# Side-chain preferences of a minibinder against an anti-sigma-B factor antagonist

The target is the anti-sigma-B factor antagonist of *Staphylococcus epidermidis*.

Target sequence: MNLNIETITHDDFYEVKVGGELDVYTVPELEEVLVPMRQEGTHDVHVNLANVSYMDSTGLGLFVGTLKALNQNDKNLYILGVSERIGRLFDITGLKDLMHVNEGTEVE

Starting binder sequence: SPEAARQQRALNLLDELLQENNRGVRPELARLKAQAKGPEDAAEIKRKIRELMREGMARFRASLEEFWARDDAAQ

Folding the sequences together gives this model.
Amino acid sequence: MNLNIETITHDDFYEVKVGGELDVYTVPELEEVLVPMRQEGTHDVHVNLANVSYMDSTGLGLFVGTLKALNQNDKNLYILGVSERIGRLFDITGLKDLMHVNEGTEVE
Amino acid sequence: SPEAARQQRALNLLDELLQENNRGVRPELARLKAQAKGPEDAAEIKRKIRELMREGMARFRASLEEFWARDDAAQ
């Protein structure tokens, strides 16, 4: 089971487009992409989940870790393209109150 | 700012709860795979792991609400 991951560098942010299922099998693949970006701390990071059909708490954990590391360098994480089903995951955990989910920068 | 510090404490709590919830998943996945009789069990294993993750997450909201209640009382 694999993710599709596409990285696009913009002047002010990295764009990371993710497709597939984001779970215990696949989160390590996305982590390998996000860790260098959050450790570098030079760009905001936009993660586009428009083509993600499933996500669980392993994905949430990765995003929280990424947000915390980015914030230490005064950078932000934006989670975009979130479906209603996946958005409910952010709601029931309370993370929608603590991070940018489908706000600030809109997904086409 | 006091608001930012409060939100950071909440984020740290959720991070710890997520890490705790996620920590148990690999042993259970290995256990279910060891009991599998064939490839058709893979979908059922996946379903069981997803249910375990969802059940763990149901407790996050309650823990966060307790945290806020204690933090408000201390103010």

The structures and binding effects described here, however plausible, are computed predictions and not measurements.

## The hydrophobic face and its rim

The first variant carries R61Y in helix 2 of the binder, where the arginine only grazes target D91 and I92. If we introduce it, the prediction is steady binding. The tyrosine rests against target I92, while binder L18 loses target V64, so gain and loss may cancel. The starting design remains the parent sequence, which is replaced only when a variant improves on it.

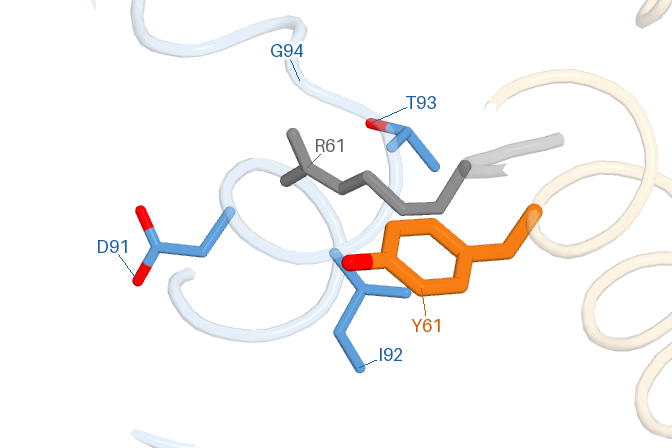
R61Y beside target D91 and I92, with the old side chain in gray, the new one in orange and target residues in blue. The close-ups each come from a single predicted structure, whose polar contacts are dashed; a bond that most other predictions lack is treated as absent in the text.

L18H and L29T alter helix 1, where L18 lies against target S57, L60, G61 and V64, and L29 against target Y25. Introduced together, they give a predicted affinity that is severely compromised. H18 meets target T58 and G61, T29 meets target V24, and binder N22 loses its hydrogen bonds to target S57. Polar histidine probably suits the leucine's site poorly, although either mutation could be responsible.

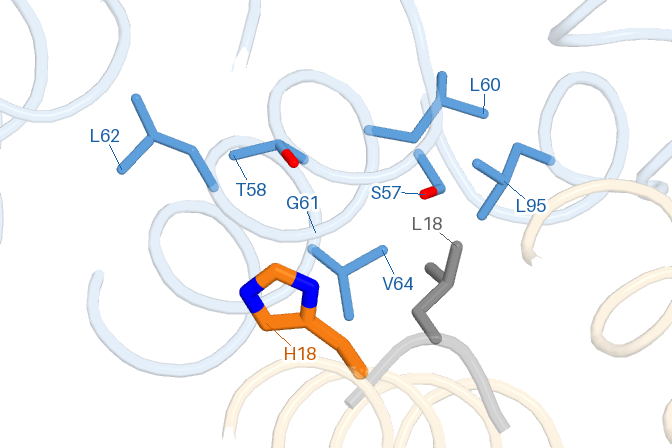
L18H among target S57, T58, L60, G61 and V64.

L11P replaces a helix 1 leucine that contacts target V64, L67, K68 and L98. The modelled grip of this variant loosens sharply, and no reliable bound arrangement emerges. Proline lacks a backbone amide hydrogen, so it probably distorts the helix as well as removing nonpolar surface.

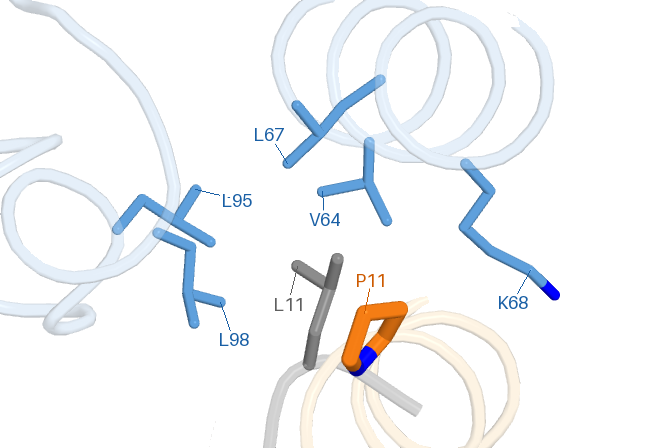
L11P near target V64, L67, K68 and L98.

L11F presents an aromatic ring to the same target residues. With this mutation, we can expect looser binding. F11 keeps target V64, L67 and K68 but loses L98, and binder D15 no longer packs against target K68. The site seems to fit leucine's shape better than a larger, flat ring.

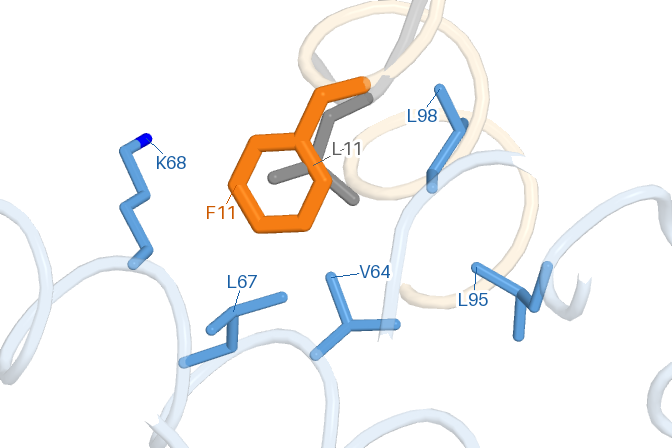
L11F near target V64, L67, K68 and L98.

M57T shortens a helix 2 methionine that touches target S57 and L89. Introduced into the binder, it gives a computed affinity that is conserved. The threonine contacts target T93 instead, which may compensate for the lost packing.

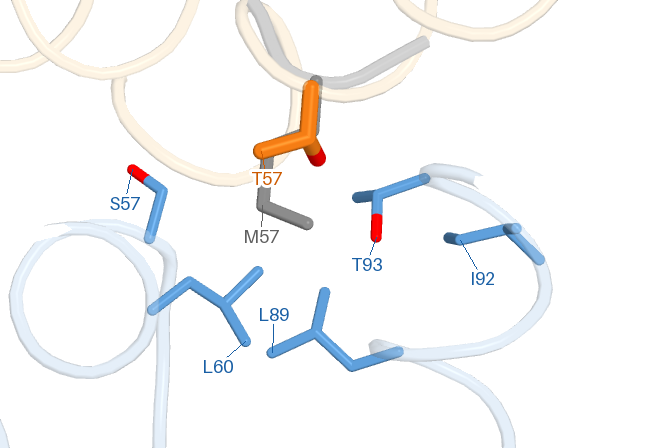
M57T with target S57, L89 and T93.

F60I removes a helix 2 ring that leans on target T93. The predicted grip of this variant tightens, and it becomes the parent sequence. I60 makes no persistent target contact, but binder M57 gains target I92. The smaller side chain may let its neighbors settle more favorably.

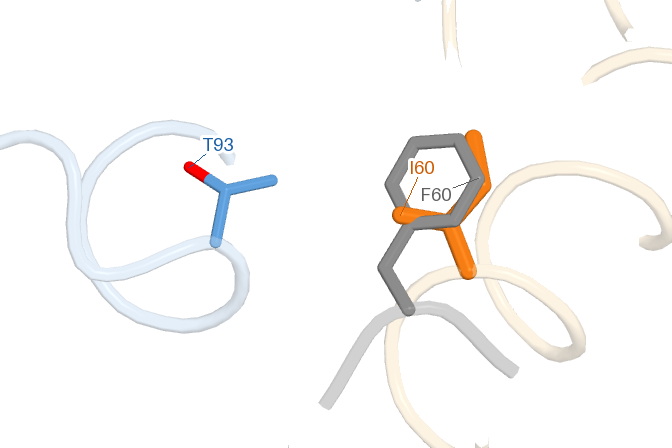
F60I beside target T93.

## The polar patch and surrounding positions

P27E changes a helix 1 proline with no lasting target contact. If we introduce it, the prediction is tighter binding, and the mutation joins F60I in the parent sequence. The glutamate also stays clear of the target, so contacts do not explain the gain. Removing proline may stabilize the helix.

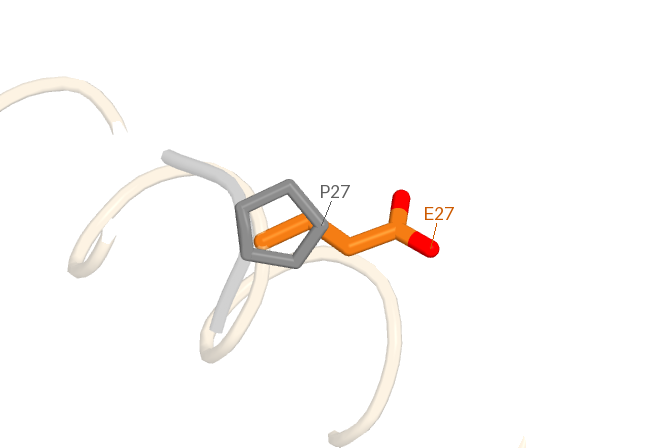
P27E, with no target residue close enough to draw.

L18R and R50I alter both helices. L18 touches target S57, L60 and G61, while R50 forms salt bridges with target E21 and D23 and lies against Y54. Together, the mutations give an expected affinity that is greatly reduced. The complex cannot be modelled with confidence. Both burying a charge and removing salt bridges could be costly, and this variant does not separate them.

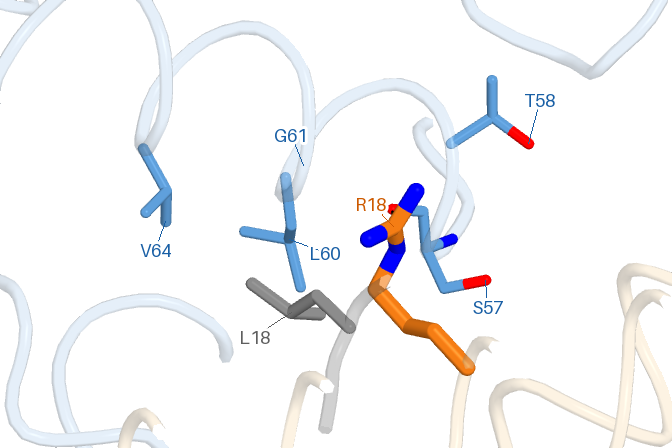
L18R among target S57, L60, G61 and V64.

R50Y changes only the arginine that engages target E21, D23 and Y54. The modelled grip of this variant loosens. Tyrosine retains target Y54 but forms neither salt bridge, and binder M53 loses target T58. Aromatic packing apparently cannot replace arginine's pairing with this acidic patch.

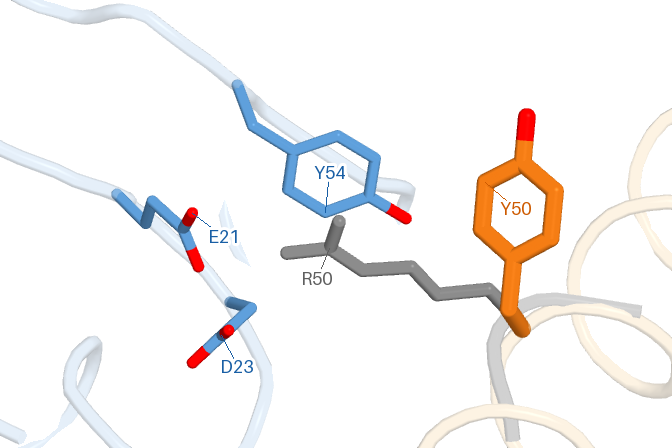
R50Y facing target E21, D23 and Y54.

V25M lengthens a helix 1 valine that has no stable target contact in the parent sequence. With this mutation, we can expect steady binding. The methionine finds no lasting partner either, which may explain the indifference, although binder M53 again loses target T58.

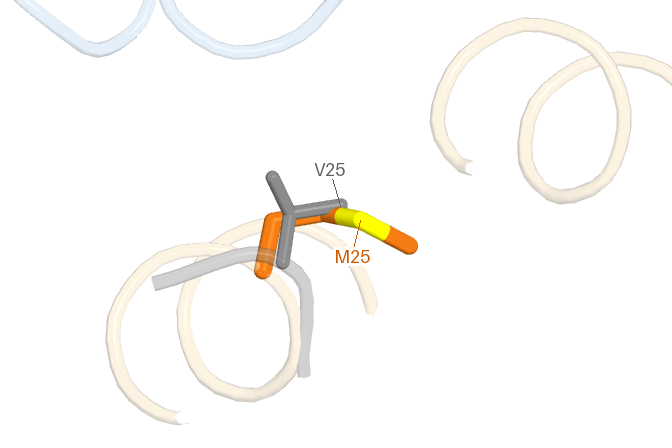
V25M, with no target residue within drawing range.

R61E reverses the charge of a residue that just brushes target I92. Introduced into the binder, it leaves the predicted affinity about the same. Glutamate packs against target I92 as tyrosine does, suggesting that neither this contact nor the charge matters much.

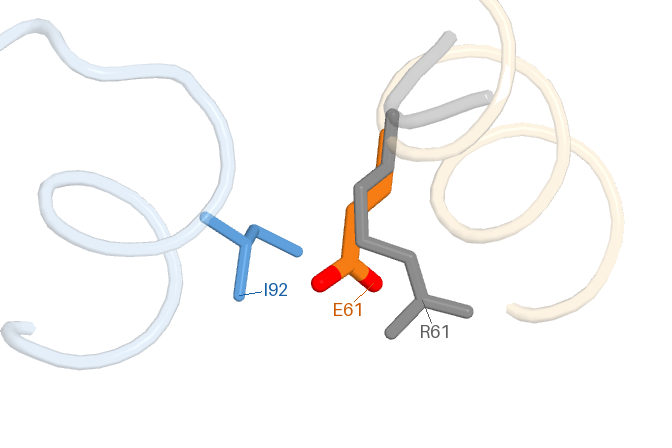
R61E beside target I92.

M53Q and R61F both lie in helix 2, where M53 contacts target D56 and T58 and R61 skims target I92. The computed grip of this variant neither tightens nor loosens. Q53 hydrogen-bonds to target D56 and S57, and F61 rests on target I92, which binder M57 loses. The new hydrogen bonds may only repay the cost of taking a polar group out of water.

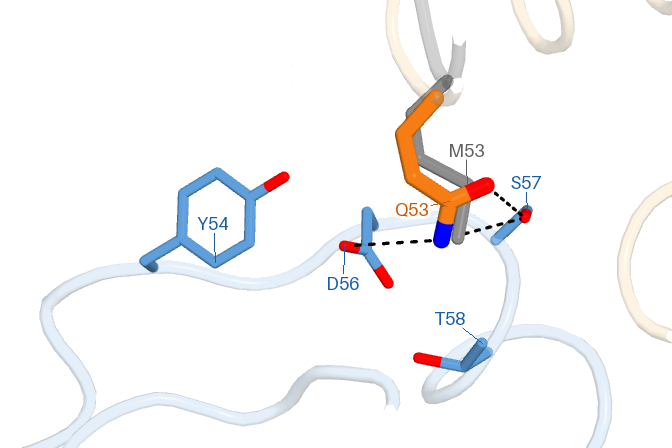
M53Q near target D56, S57 and T58.

K46R exchanges a helix 2 lysine that forms a salt bridge with target E21. If we introduce it, the prediction is steady binding. The arginine holds no regular target contact, so this bridge appears dispensable, perhaps because binder R50 also pairs with target E21.

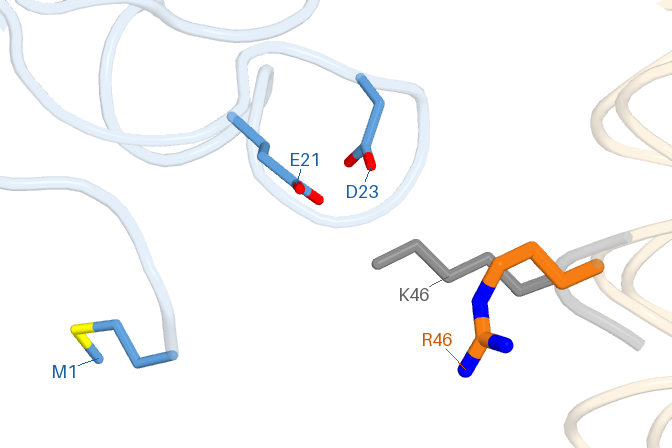
K46R with target M1, E21 and D23.

## The central contacts and the flanks

M57K places a charge where methionine now touches target S57, L60 and I92. In the binder, it gives a modelled affinity that is conserved. K57 contacts target L89 and I92, plausibly through its long hydrocarbon stem. Helix 1 gains packing against target V64 and L95, which may offset the hydrogen bonds to target S57 that binder N21 and N22 lose.

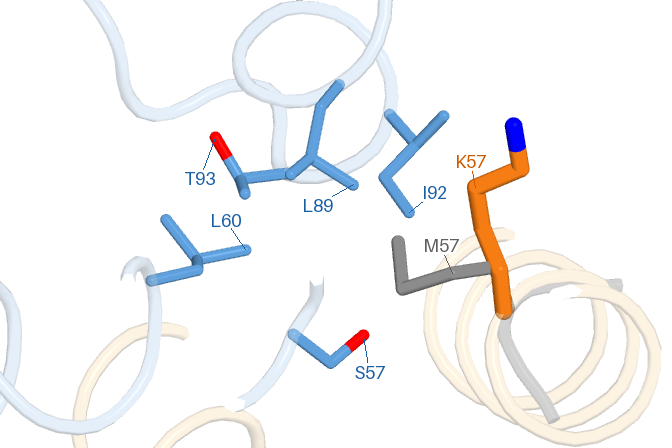
M57K among target S57, L60, L89 and I92.

D41S and K48I replace charged helix 2 residues that do not steadily engage the target. The predicted grip of this variant is essentially unchanged. Neither replacement engages it either, as would be expected of positions outside the interface.

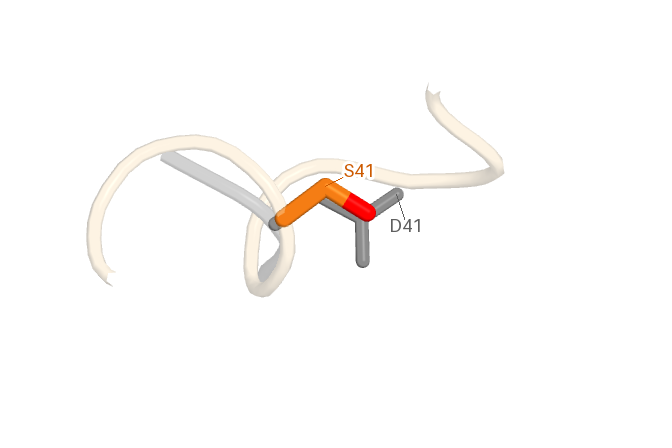
D41S, with no target residue near enough to show.

L29I and L64S change a helix 1 leucine on target V24 and Y25 and a helix 2 leucine on target T93. If we introduce both, we can expect looser binding. I29 keeps only target V24, and S64 trades packing for a hydrogen bond to the backbone of target T93. Lost nonpolar contact at either site may outweigh the packing gained elsewhere, such as that of binder I49 on target Y25.

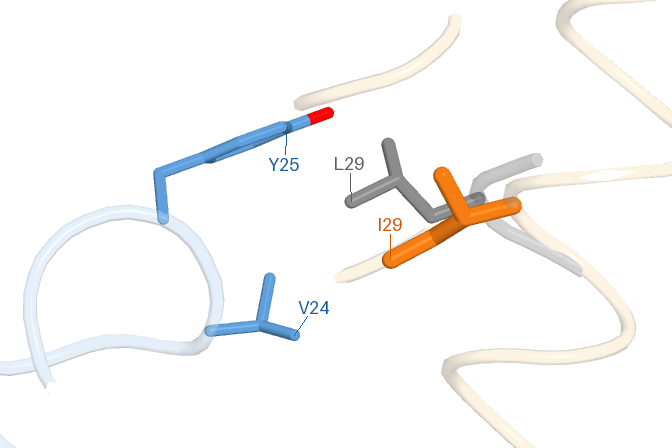
L29I beside target V24 and Y25.

L14M and R50K replace a helix 1 leucine touching target T93 and L95 and the arginine bridging target E21 and D23. Introduced together, they give a computed affinity that is much weaker. M14 contacts target L95 and L98, while K50 merely grazes target Y54 and forms neither bridge. Binder L11 also loses target V64 and L98, and binder N12 its hydrogen bond to target K68. Positive charge alone may be insufficient at position 50, but the loss cannot be assigned to one mutation.

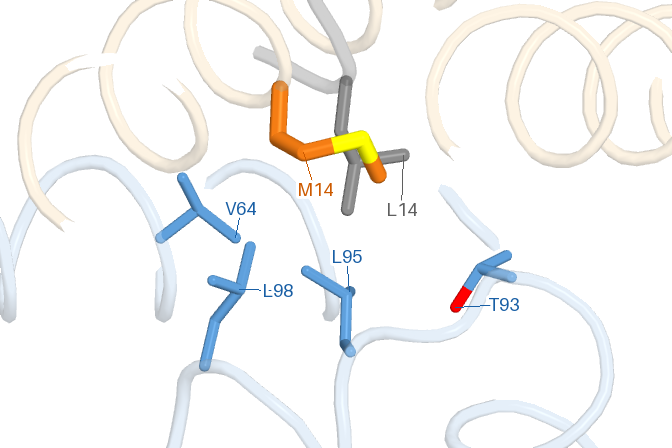
L14M among target V64, T93, L95 and L98.

V25M and M53N change the valine that lacks a steady partner and the methionine lying on target D56 and T58. The predicted grip of this variant tightens, and both mutations enter the parent sequence. N53 stays against target D56 and hydrogen-bonds to the backbone and side chain of target S57. M25 lightly brushes target V24, D56 and S57, while binder R50 loses its bridge to target D23. Since V25M alone is neutral, the gain plausibly comes from asparagine's fit to this polar site, though it may need both mutations.

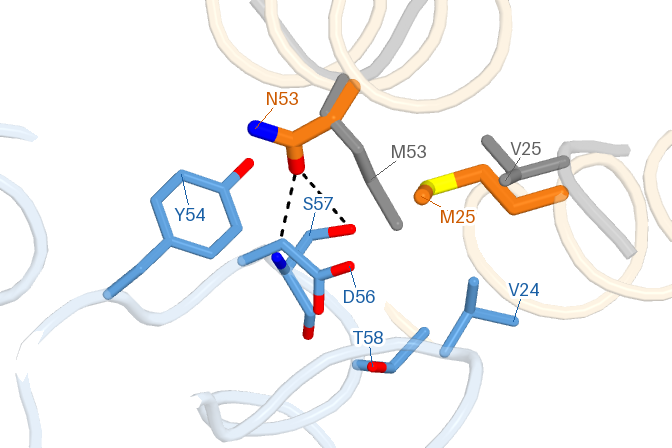
M53N and V25M around target V24, D56, S57 and T58.

K33E reverses the charge of a helix 1 lysine with no persistent target contact. If we introduce it, the prediction is steady binding, and the parent sequence is retained. The glutamate scarcely reaches target Y25, probably too lightly to matter.

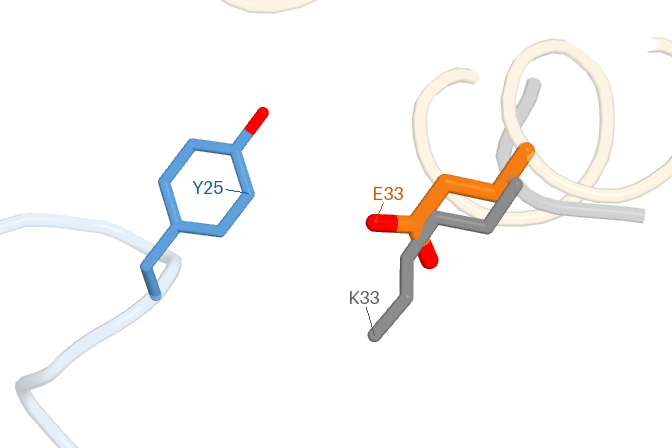
K33E near target Y25.

## The interface as a whole

The best design carries V25M, P27E, M53N and F60I. It is predicted to bind far better than the starting design, and its interface is modelled with confidence.

Final binder sequence: SPEAARQQRALNLLDELLQENNRGMREELARLKAQAKGPEDAAEIKRKIRELNREGMARIRASLEEFWARDDAAQ

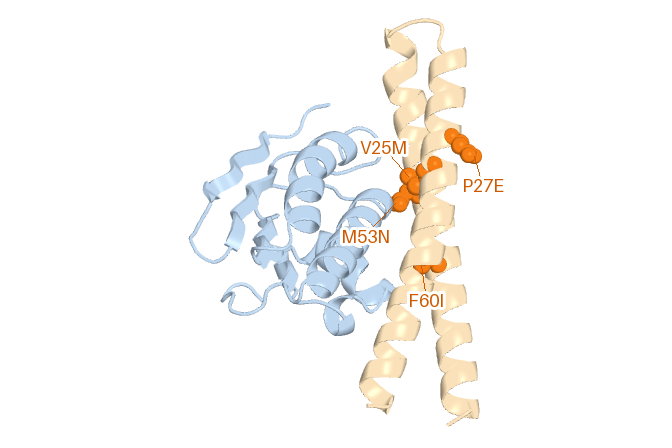
The final complex, with the target in pale blue, the binder in pale orange and side chains that differ from the start as orange spheres.

The predictions favor a row of leucines at binder positions 11, 14 and 18, covering the target surface formed by L60, G61, L67, T93, L95 and L98. The evidence is most direct at position 11, since the other two change only in double mutants, as do the flanking leucines at 29 and 64. Polar side chains border this row: binder N12 and D15 engage target K68, and binder N21 and N22 hydrogen-bond to target S57, although none of these is varied.

On helix 2, the predictions favor arginine at 50, facing target E21 and Y54, and a short amide at 53 for target S57, accompanied by methionine at 25 on helix 1. They also prefer isoleucine to phenylalanine at 60 and glutamate to proline at 27, although neither preferred residue steadily touches the target. Binder positions 33, 41, 46, 48, 57 and 61 tolerate the replacements tried without benefit. The changes to avoid are proline or phenylalanine at 11, loss of the arginine at 50 and, less certainly, polar or charged residues in place of the interface leucines.